Engineer: One leucine, on a helix of a DUF3368 domain-containing protein, sits surrounded by side chains from our nanobody. Both chains are numbered sequentially, without antibody conventions.

The target is: MPVVSDSTPLIHLAKIDRLELLREFFGEIIIPEAVYRECVLEGGNSEDALAIKNAKWIKVEKISDEKLKRALMLELDEGESEAIVLAIERNAELILIDDYDGREVARALGLKVVGTIGILLKAKLLGKIKSLREELERLKATGFWLSEEFYERILKETGEL

The starting binder is: QVQLQESGGGLVQAGGSLRLSCAASGTTISSHDNGWYRQAPGKEREFVATILPNGKTNYADSVKGRFTISRDNAKNTVYLQMNSLKPEDTAVYYCAVIKIYDDFKPYWGQGTQVTVSS

Structure prediction before any mutation:
């Protein structure tokens, strides 16, 4: 069962040097063309864009259902819309997506969702990282929004608070 | 509602063995990641072992070769076999069920004390 990703989890994990966690957890993942443009083509020569471009275990695939994409774009951006369409078309095991509205739409369509925070949490729980607090601080420094309430809750749940 | 109940802790001499059990209700453990963690007084909770739905296991370096995680799907129960115990293994041991969705949210048991005397 494939794993599909939106742009935000790829970009933020790459910015904190944790993109390889996705390979470790899922092996190969797939992304739609809109996500590739957002992460790689629009990112230019930034370190995160190059890391994503050079990750040979990330495969780019085309969607077929343009009508569903257009319907989803009434509320979601192009990358999120294509990621959801691709996940449906490929019977994806998971969709990696961070935006609240995108996550809610994906769930309503029967998809299982995981975000960037969930990837870091899994890494902590599997002993791949020593400090979730440190990773969350690095993530916040990339511009990833994280409420103080959620930050404290997740640290409590992992025994770091 | 997920509920986890650990058992099998106690006092044991160094070099001895214990088997911890974690009985789960409200979820099918074989569909999720399962794990054992431990917390010594004054320290943060630390990873001990995990078992994935496909049966793959991972261990902390400090317990490799001495501890074995396993699962009995019919009993919906996760086990931790602890051999060659050392005083530094003394801790409260917690089991967890880690959802494979919902951002891998962990559900924790109440913990069971393991004390290894020298």
């Amino acid at each position: 069962m494939p794993v599909v990703s939106d742009s935000t989890p790829l970009i933020h994990l790459a910015k904190i040097d944790r993109l390889e966690l996705l390979r470790e957890f899922f092996g190969e993942i797939i992304i739609p063309e809109a996500v590739y443009r957002e992460c790689v083509l629009e990112g230019g020569n930034s370190e995160d864009a190059l890391a994503i471009k050079n990750a040979k275990w990330i495969k780019v695939e085309k969607i077929s259902d343009e009508k569903l994409k257009r319907a989803l774009m009434l509320e979601l951006d192009e990358g999120e819309s294509e990621a959801i369409v691709l996940a449906i078309e490929r019977n994806a095991e998971l969709i990696l997506i961070d935006d609240y509205d995108g996550r809610e739409v994906a769930r309503a369509l029967g998809l299982k969702v995981v975000g960037t925070i969930g990837i870091l949490l899994k890494a902590k729980l599997l002993g791949k990282i020593k400090s979730l607090r440190e990773e969350l601080e690095r993530l916040k420094a990339t511009g990833f929004w994280l409420s103080e309430e959620f930050y404290e809750r997740i640290l409590k749940e992992t025994g770091e608070l | 509602q997920v509920q986890l109940q650990e058992s099998g802790g106690g006092l044991v001499q160094a070099g001895g063995s214990l088997r911890l059990s974690c009985a789960a209700s409200g979820t099918t453990i074989s569909s999720h990641d399962n794990g054992w963690y431990r917390q010594a007084p004054g320290k943060e909770r630390e990873f001990v072992a995990t078992i994935l739905p496909n049966g793959k296991t991972n261990y902390a370096d400090s317990v490799k070769g001495r501890f074995t995680i396993s699962r009995d799907n019919a009993k919906n129960t996760v086990y931790l076999q602890m051999n060659s115990l050392k005083p530094e293994d003394t801790a409260v041991y917690y089991c967890a069920v880690i959802k494979i969705y919902d951002d891998f949210k962990p559900y924790w048991g109440q913990g069971t004390q393991v004390t290894v005397s020298s």

Analyst: That leucine is target L125, touched by binder Y37, I98, P106 and W108. Every structure here is computed, as is every verdict on whether binding rises, falls or holds; nothing is measured.

Engineer: The first replacement is D103->G in CDR3. The aspartate forms a salt bridge with target R103, hydrogen-bonds to the G115 backbone and rests on G118. Stronger binder, weaker binder or no change?

Analyst: Weaker, by prediction, so we keep the starting design. Glycine only grazes target V114, G118 and L121, probably missing the carboxylate's polar anchors.

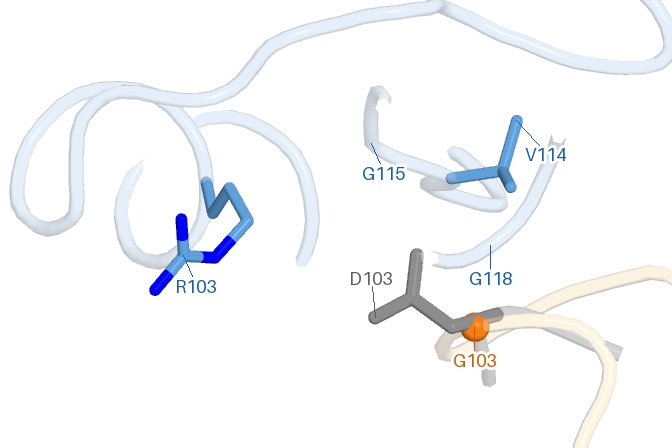
D103->G near target R103, V114, G115 and G118, with the old side chain gray, the new orange and target residues blue. These views use one predicted model apiece and draw its polar contacts as dashes; the text goes by what most predictions agree on, which may be fewer bonds.

Engineer: Next come Y101->G and D102->N together. The tyrosine lies against target K112, and the aspartate brushes V113. Do they cost us any binding?

Analyst: No, predicted binding improves, making this the running best. G101 has no stable contact, but N102 hydrogen-bonds to target R107 and packs against it, while binder D103 shifts from target G118 to V114. The loop may settle better, though neither replacement can take sole credit.

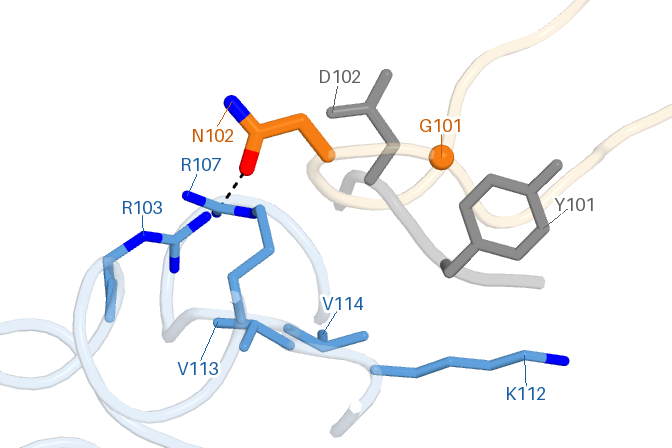
Y101->G and D102->N near target R107, K112 and V113.

Engineer: Explain what D103->Y does. The aspartate now touches target R103, V114 and G115.

Analyst: It impairs modelled binding and is dropped. Tyrosine reaches target L121, but the old contacts go, and binder P106 leaves target E157. Hydrophobic packing apparently cannot repay the lost polar bonds.

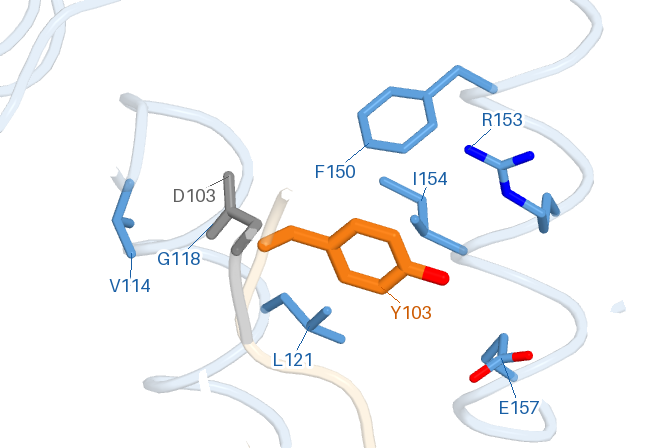
D103->Y near target V114, L121, F150 and E157.

Engineer: How does D103->Q, replacing that same salt-bridging aspartate, compare with the running best?

Analyst: Its predicted affinity falls short, so aspartate stays. Glutamine merely skims target V113, and binder N102 loses its hydrogen bond to target R107. Polarity alone seems insufficient.

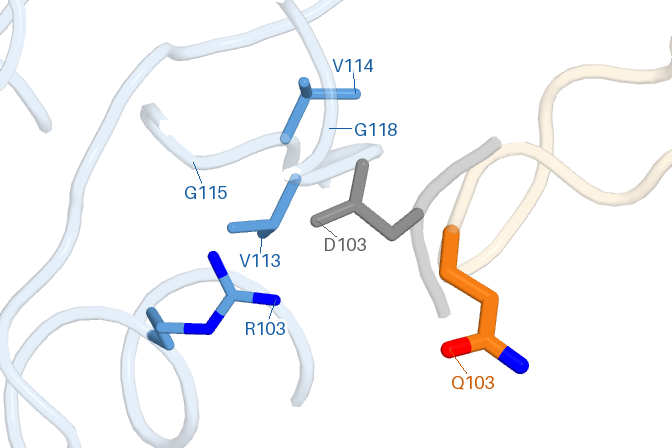
D103->Q near target R103, V113 and G115.

Engineer: Take N102->Q with F104->Q. The asparagine bonds to target R107, and the phenylalanine covers V114, G118 and K122. Stronger, weaker or unchanged?

Analyst: Much weaker in the prediction, so neither is kept. Q102 gives up target R107 and just brushes V113, and binder D103 leaves V114. Q104 retains the ring's partners and adds L121, but puts an amide on a largely nonpolar surface. Either replacement could be responsible.

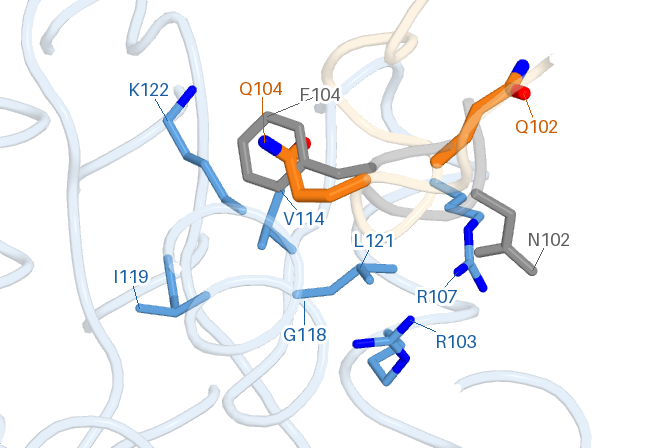
N102->Q and F104->Q near target R107, V114, G118, L121 and K122.

Engineer: In CDR2, L52 leans on target L126. Does L52->Y cost anything?

Analyst: Yes, a large loss is predicted, and leucine stays. Tyrosine still touches L126, so the contacts don't explain it; the ring may simply fit poorly.

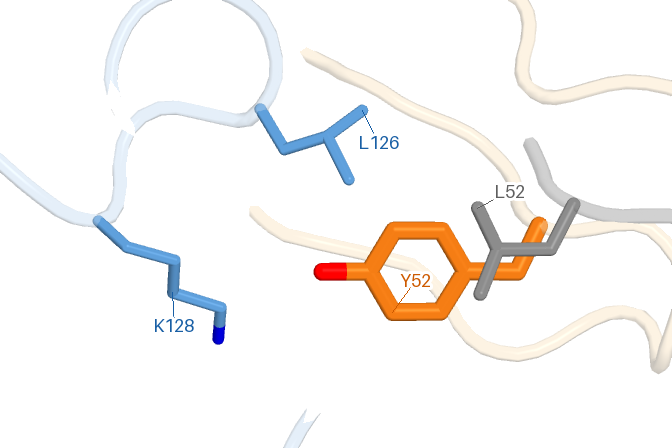
L52->Y near target L126 and K128.

Engineer: Back in CDR3, P106 sits against target L125 and E157. What does P106->Y do?

Analyst: It severely impairs computed binding and is discarded. Tyrosine keeps L125 and trades E157 for L121. Proline's compact, rigid ring probably helps shape the loop over this helix.

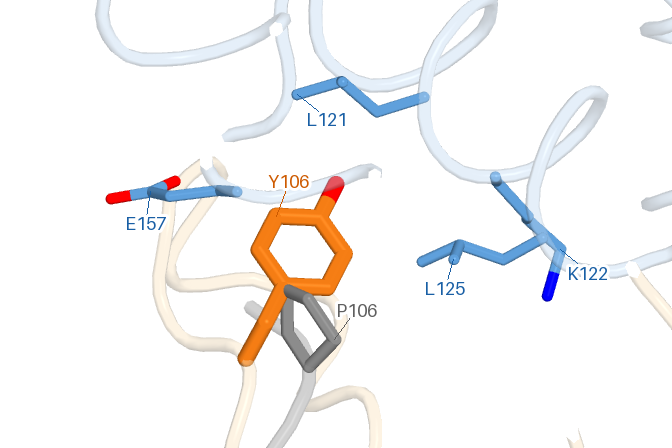
P106->Y near target L121, L125 and E157.

Engineer: D33 in CDR1 forms a salt bridge with target K122 and touches L126. How does D33->H compare with the running best?

Analyst: It falls far short in predicted affinity, so we keep aspartate. Histidine hydrogen-bonds to K122 and packs against it, but the charge pair is gone, likely the main loss. CDR3 contacts shift too: binder N102, for instance, swaps its bond to target R107 for a backbone bond with V113.

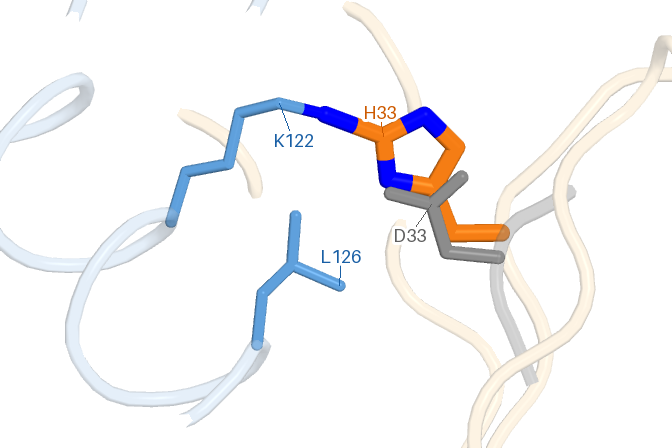
D33->H near target K122 and L126.

Engineer: Also in CDR1, S31 has no lasting contact with the target. Is S31->L stronger, weaker or the same?

Analyst: Stronger, as modelled, and it becomes the running best. Leucine makes no lasting contact either, although framework E44 gains a salt bridge with target R133. Any effect is presumably indirect, and the contacts don't show how it arises.

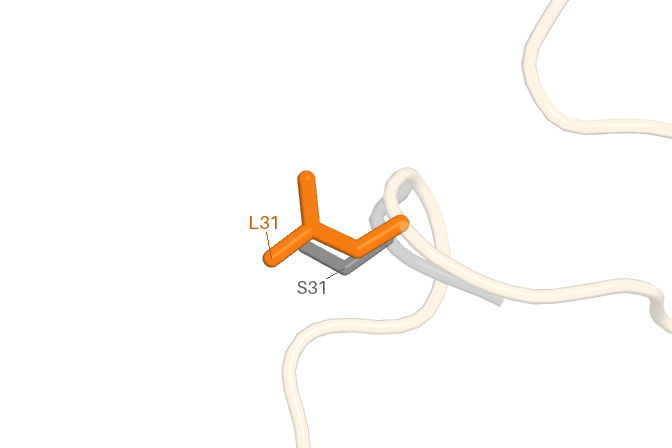
S31->L, with no target residue close enough to draw.

Engineer: Now I100->L with D103->R. The isoleucine rests on target K112 and V114; the aspartate holds R103, V114 and G115. Is there a cost?

Analyst: No, predicted binding roughly holds, and the running best stands. L100 keeps the same partners. The new arginine packs on target F150 and forms a salt bridge with E157, though near positively charged R153. Binder E44 loses its bridge, and N102 its packing on target R107. The new charge pair may offset the old, but the leucine's share is unknown.

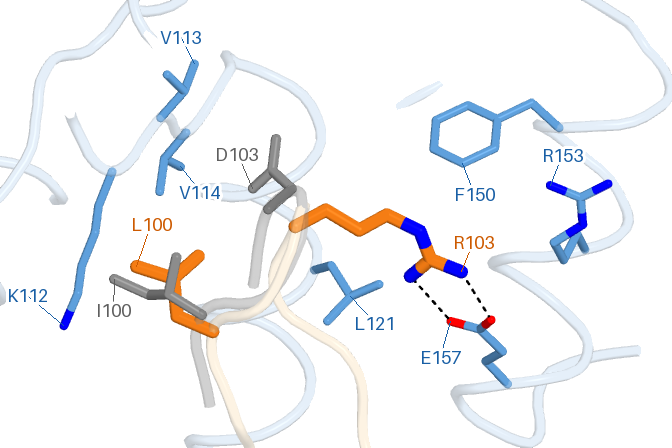
I100->L and D103->R near target K112, V114, F150, R153 and E157.

Engineer: Explain what D103->G does on the current running best, where aspartate still engages target R103, V114 and G115.

Analyst: It again impairs predicted binding and is set aside. Glycine makes only glancing contacts, and the E44 bridge and N102 packing disappear. Unlike arginine, it offers no substitute charge pair, which may be the difference.

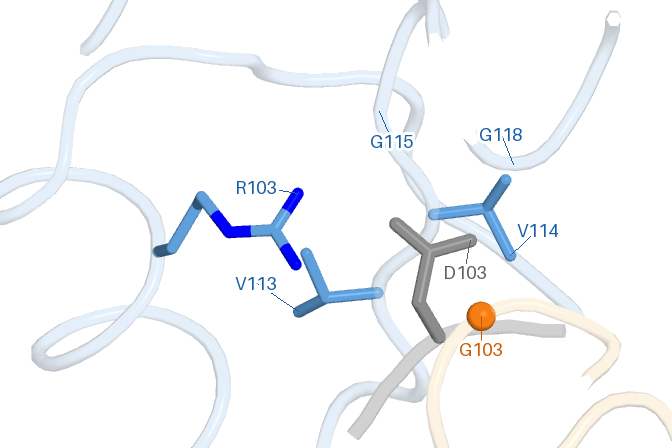
D103->G near target R103, V113, V114 and G115.

Engineer: How does D33->P compare, replacing the aspartate that meets target K122 and L126?

Analyst: It is predicted to fall far below the running best and is dropped. No reliable bound arrangement emerges, so there are no contacts to read. Like histidine, proline lacks the negative charge, and it may also distort the backbone.

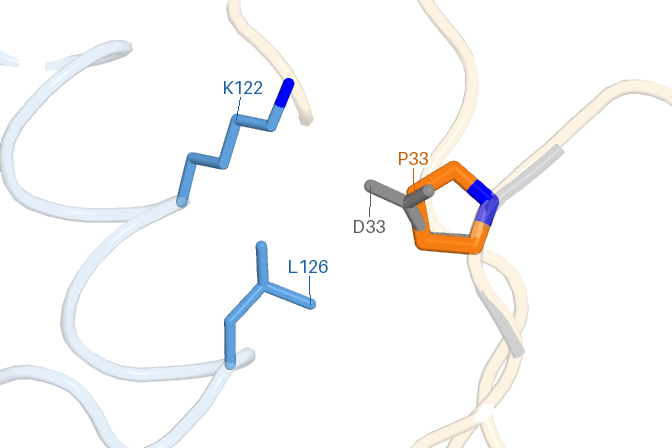
D33->P near target K122 and L126.

Engineer: N102 now packs on target R107, and its backbone hydrogen-bonds to target R103 and R107. Is N102->L stronger, weaker or unchanged?

Analyst: Weaker, the prediction says, so asparagine stays. Leucine keeps the packing and the bond to R103, but not the bond to R107. Binder D103 also leaves target V114, and E44 loses its bridge. Asparagine may position the backbone better.

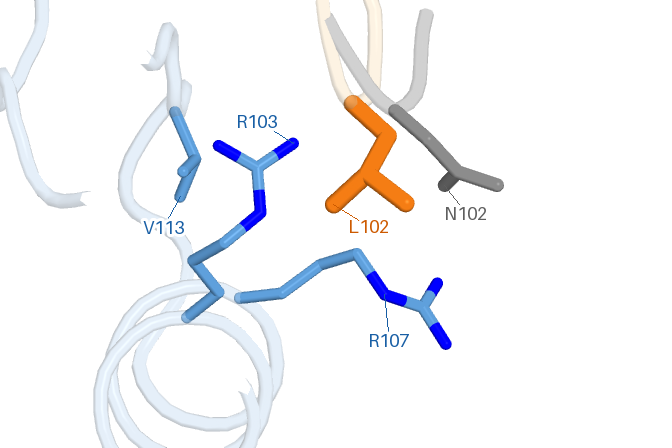
N102->L near target R103, R107 and V113.

Engineer: Does N102->S, at that same spot beside the target arginines, cost binding?

Analyst: Yes, modelled binding drops, and serine is not kept. It loses both arginines and hardly reaches target V113. Binder D103 slips from target V114 to G118, and the E44 bridge goes. Asparagine's particular size and polarity seem to suit this turn.

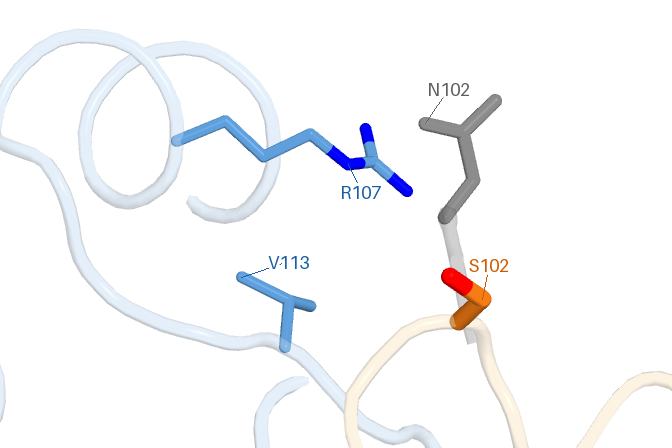
N102->S near target R107 and V113.

Engineer: P106 currently touches target L121, L125 and E157. What does P106->K do?

Analyst: It greatly impairs predicted binding, so proline stays. The complex has no trustworthy pose. As with tyrosine, extra length and lost rigidity are plausible causes.

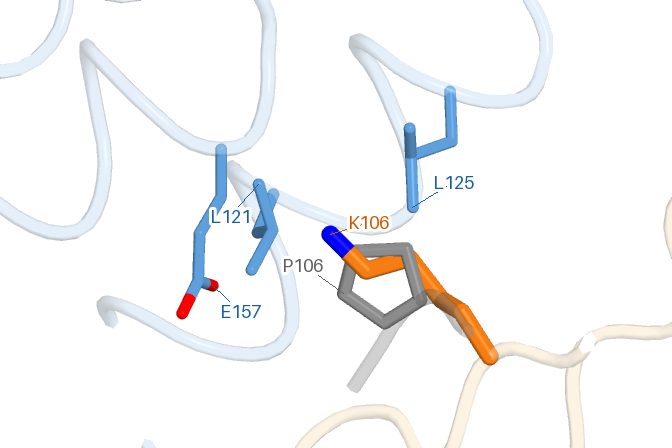
P106->K near target L121, L125 and E157.

Engineer: F104 lies against target F26, V114, G118 and K122. How does F104->V compare with the running best?

Analyst: It comes out ahead in predicted affinity and becomes the running best. Valine trades target F26 for L121, and binder G101 gains a backbone-to-backbone hydrogen bond with target V113. A smaller hydrophobe may let the loop lie closer. Glutamine had the same partners in the pair that fared badly, so the contact list alone is a poor guide.

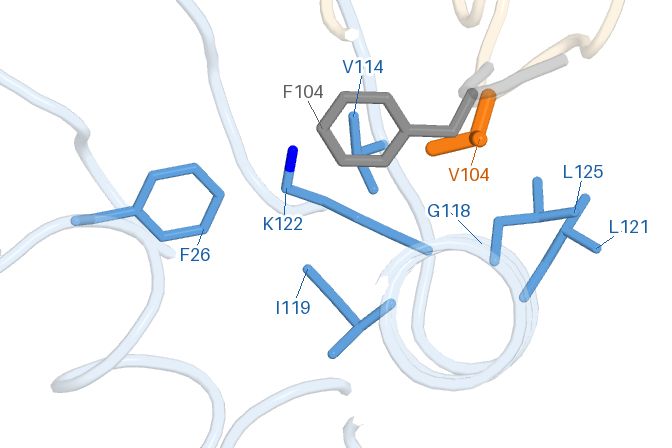
F104->V near target F26, V114, G118, L121 and K122.

Engineer: I98 in CDR3 rests on target L125. Is I98->W stronger, weaker or unchanged?

Analyst: Much weaker by computation, and it is discarded. Tryptophan still touches L125, but binder D33 loses target L126, I100 loses K112 and V104 loses V114. Its bulk probably pries those neighbors away.

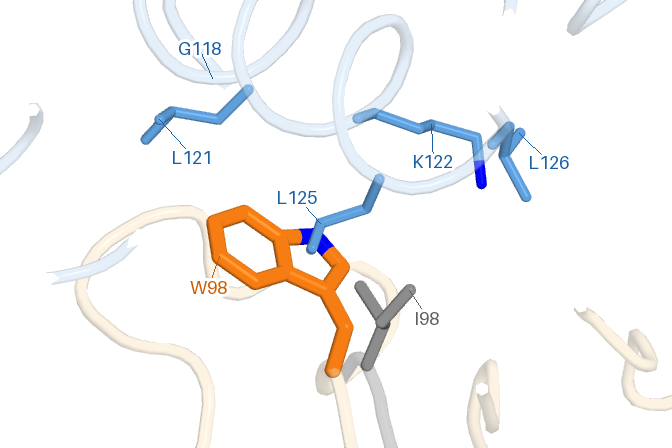
I98->W near target K122, L125 and L126.

Engineer: Which design is best overall?

Analyst: The one carrying S31->L, Y101->G, D102->N and F104->V. It is predicted to bind far better than the start, with a confidently modelled interface.

Its sequence is: QVQLQESGGGLVQAGGSLRLSCAASGTTISLHDNGWYRQAPGKEREFVATILPNGKTNYADSVKGRFTISRDNAKNTVYLQMNSLKPEDTAVYYCAVIKIGNDVKPYWGQGTQVTVSS

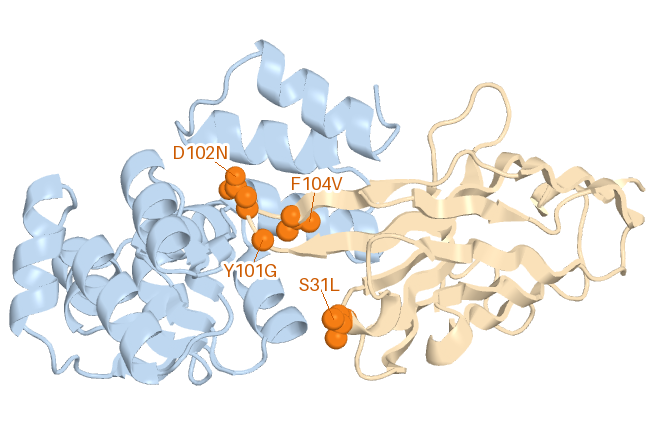
The final complex, target pale blue and binder pale orange, with side chains that differ from the start as orange spheres.

Engineer: What does this target want from a binder?

Analyst: The predictions favor snug hydrophobic cover for target L125 and L126. Binder I98, P106, Y37 and W108 surround the first, and F47, T50 and L52 meet the second. Beside that patch, they favor aspartates at binder 33 and 103, paired with target K122 and R103. Arginine at binder 103 is tolerated alongside I100->L, apparently by reaching target E157 instead.

In CDR3, they favor an aliphatic residue at 100, glycine at 101 with asparagine at 102, and a small hydrophobe at 104, with the backbone bonding to target V113. Leucine at binder 31 helps for unclear reasons. They argue against large aromatics at binder 52, 98 and 106, giving up that proline, and neutralizing either aspartate.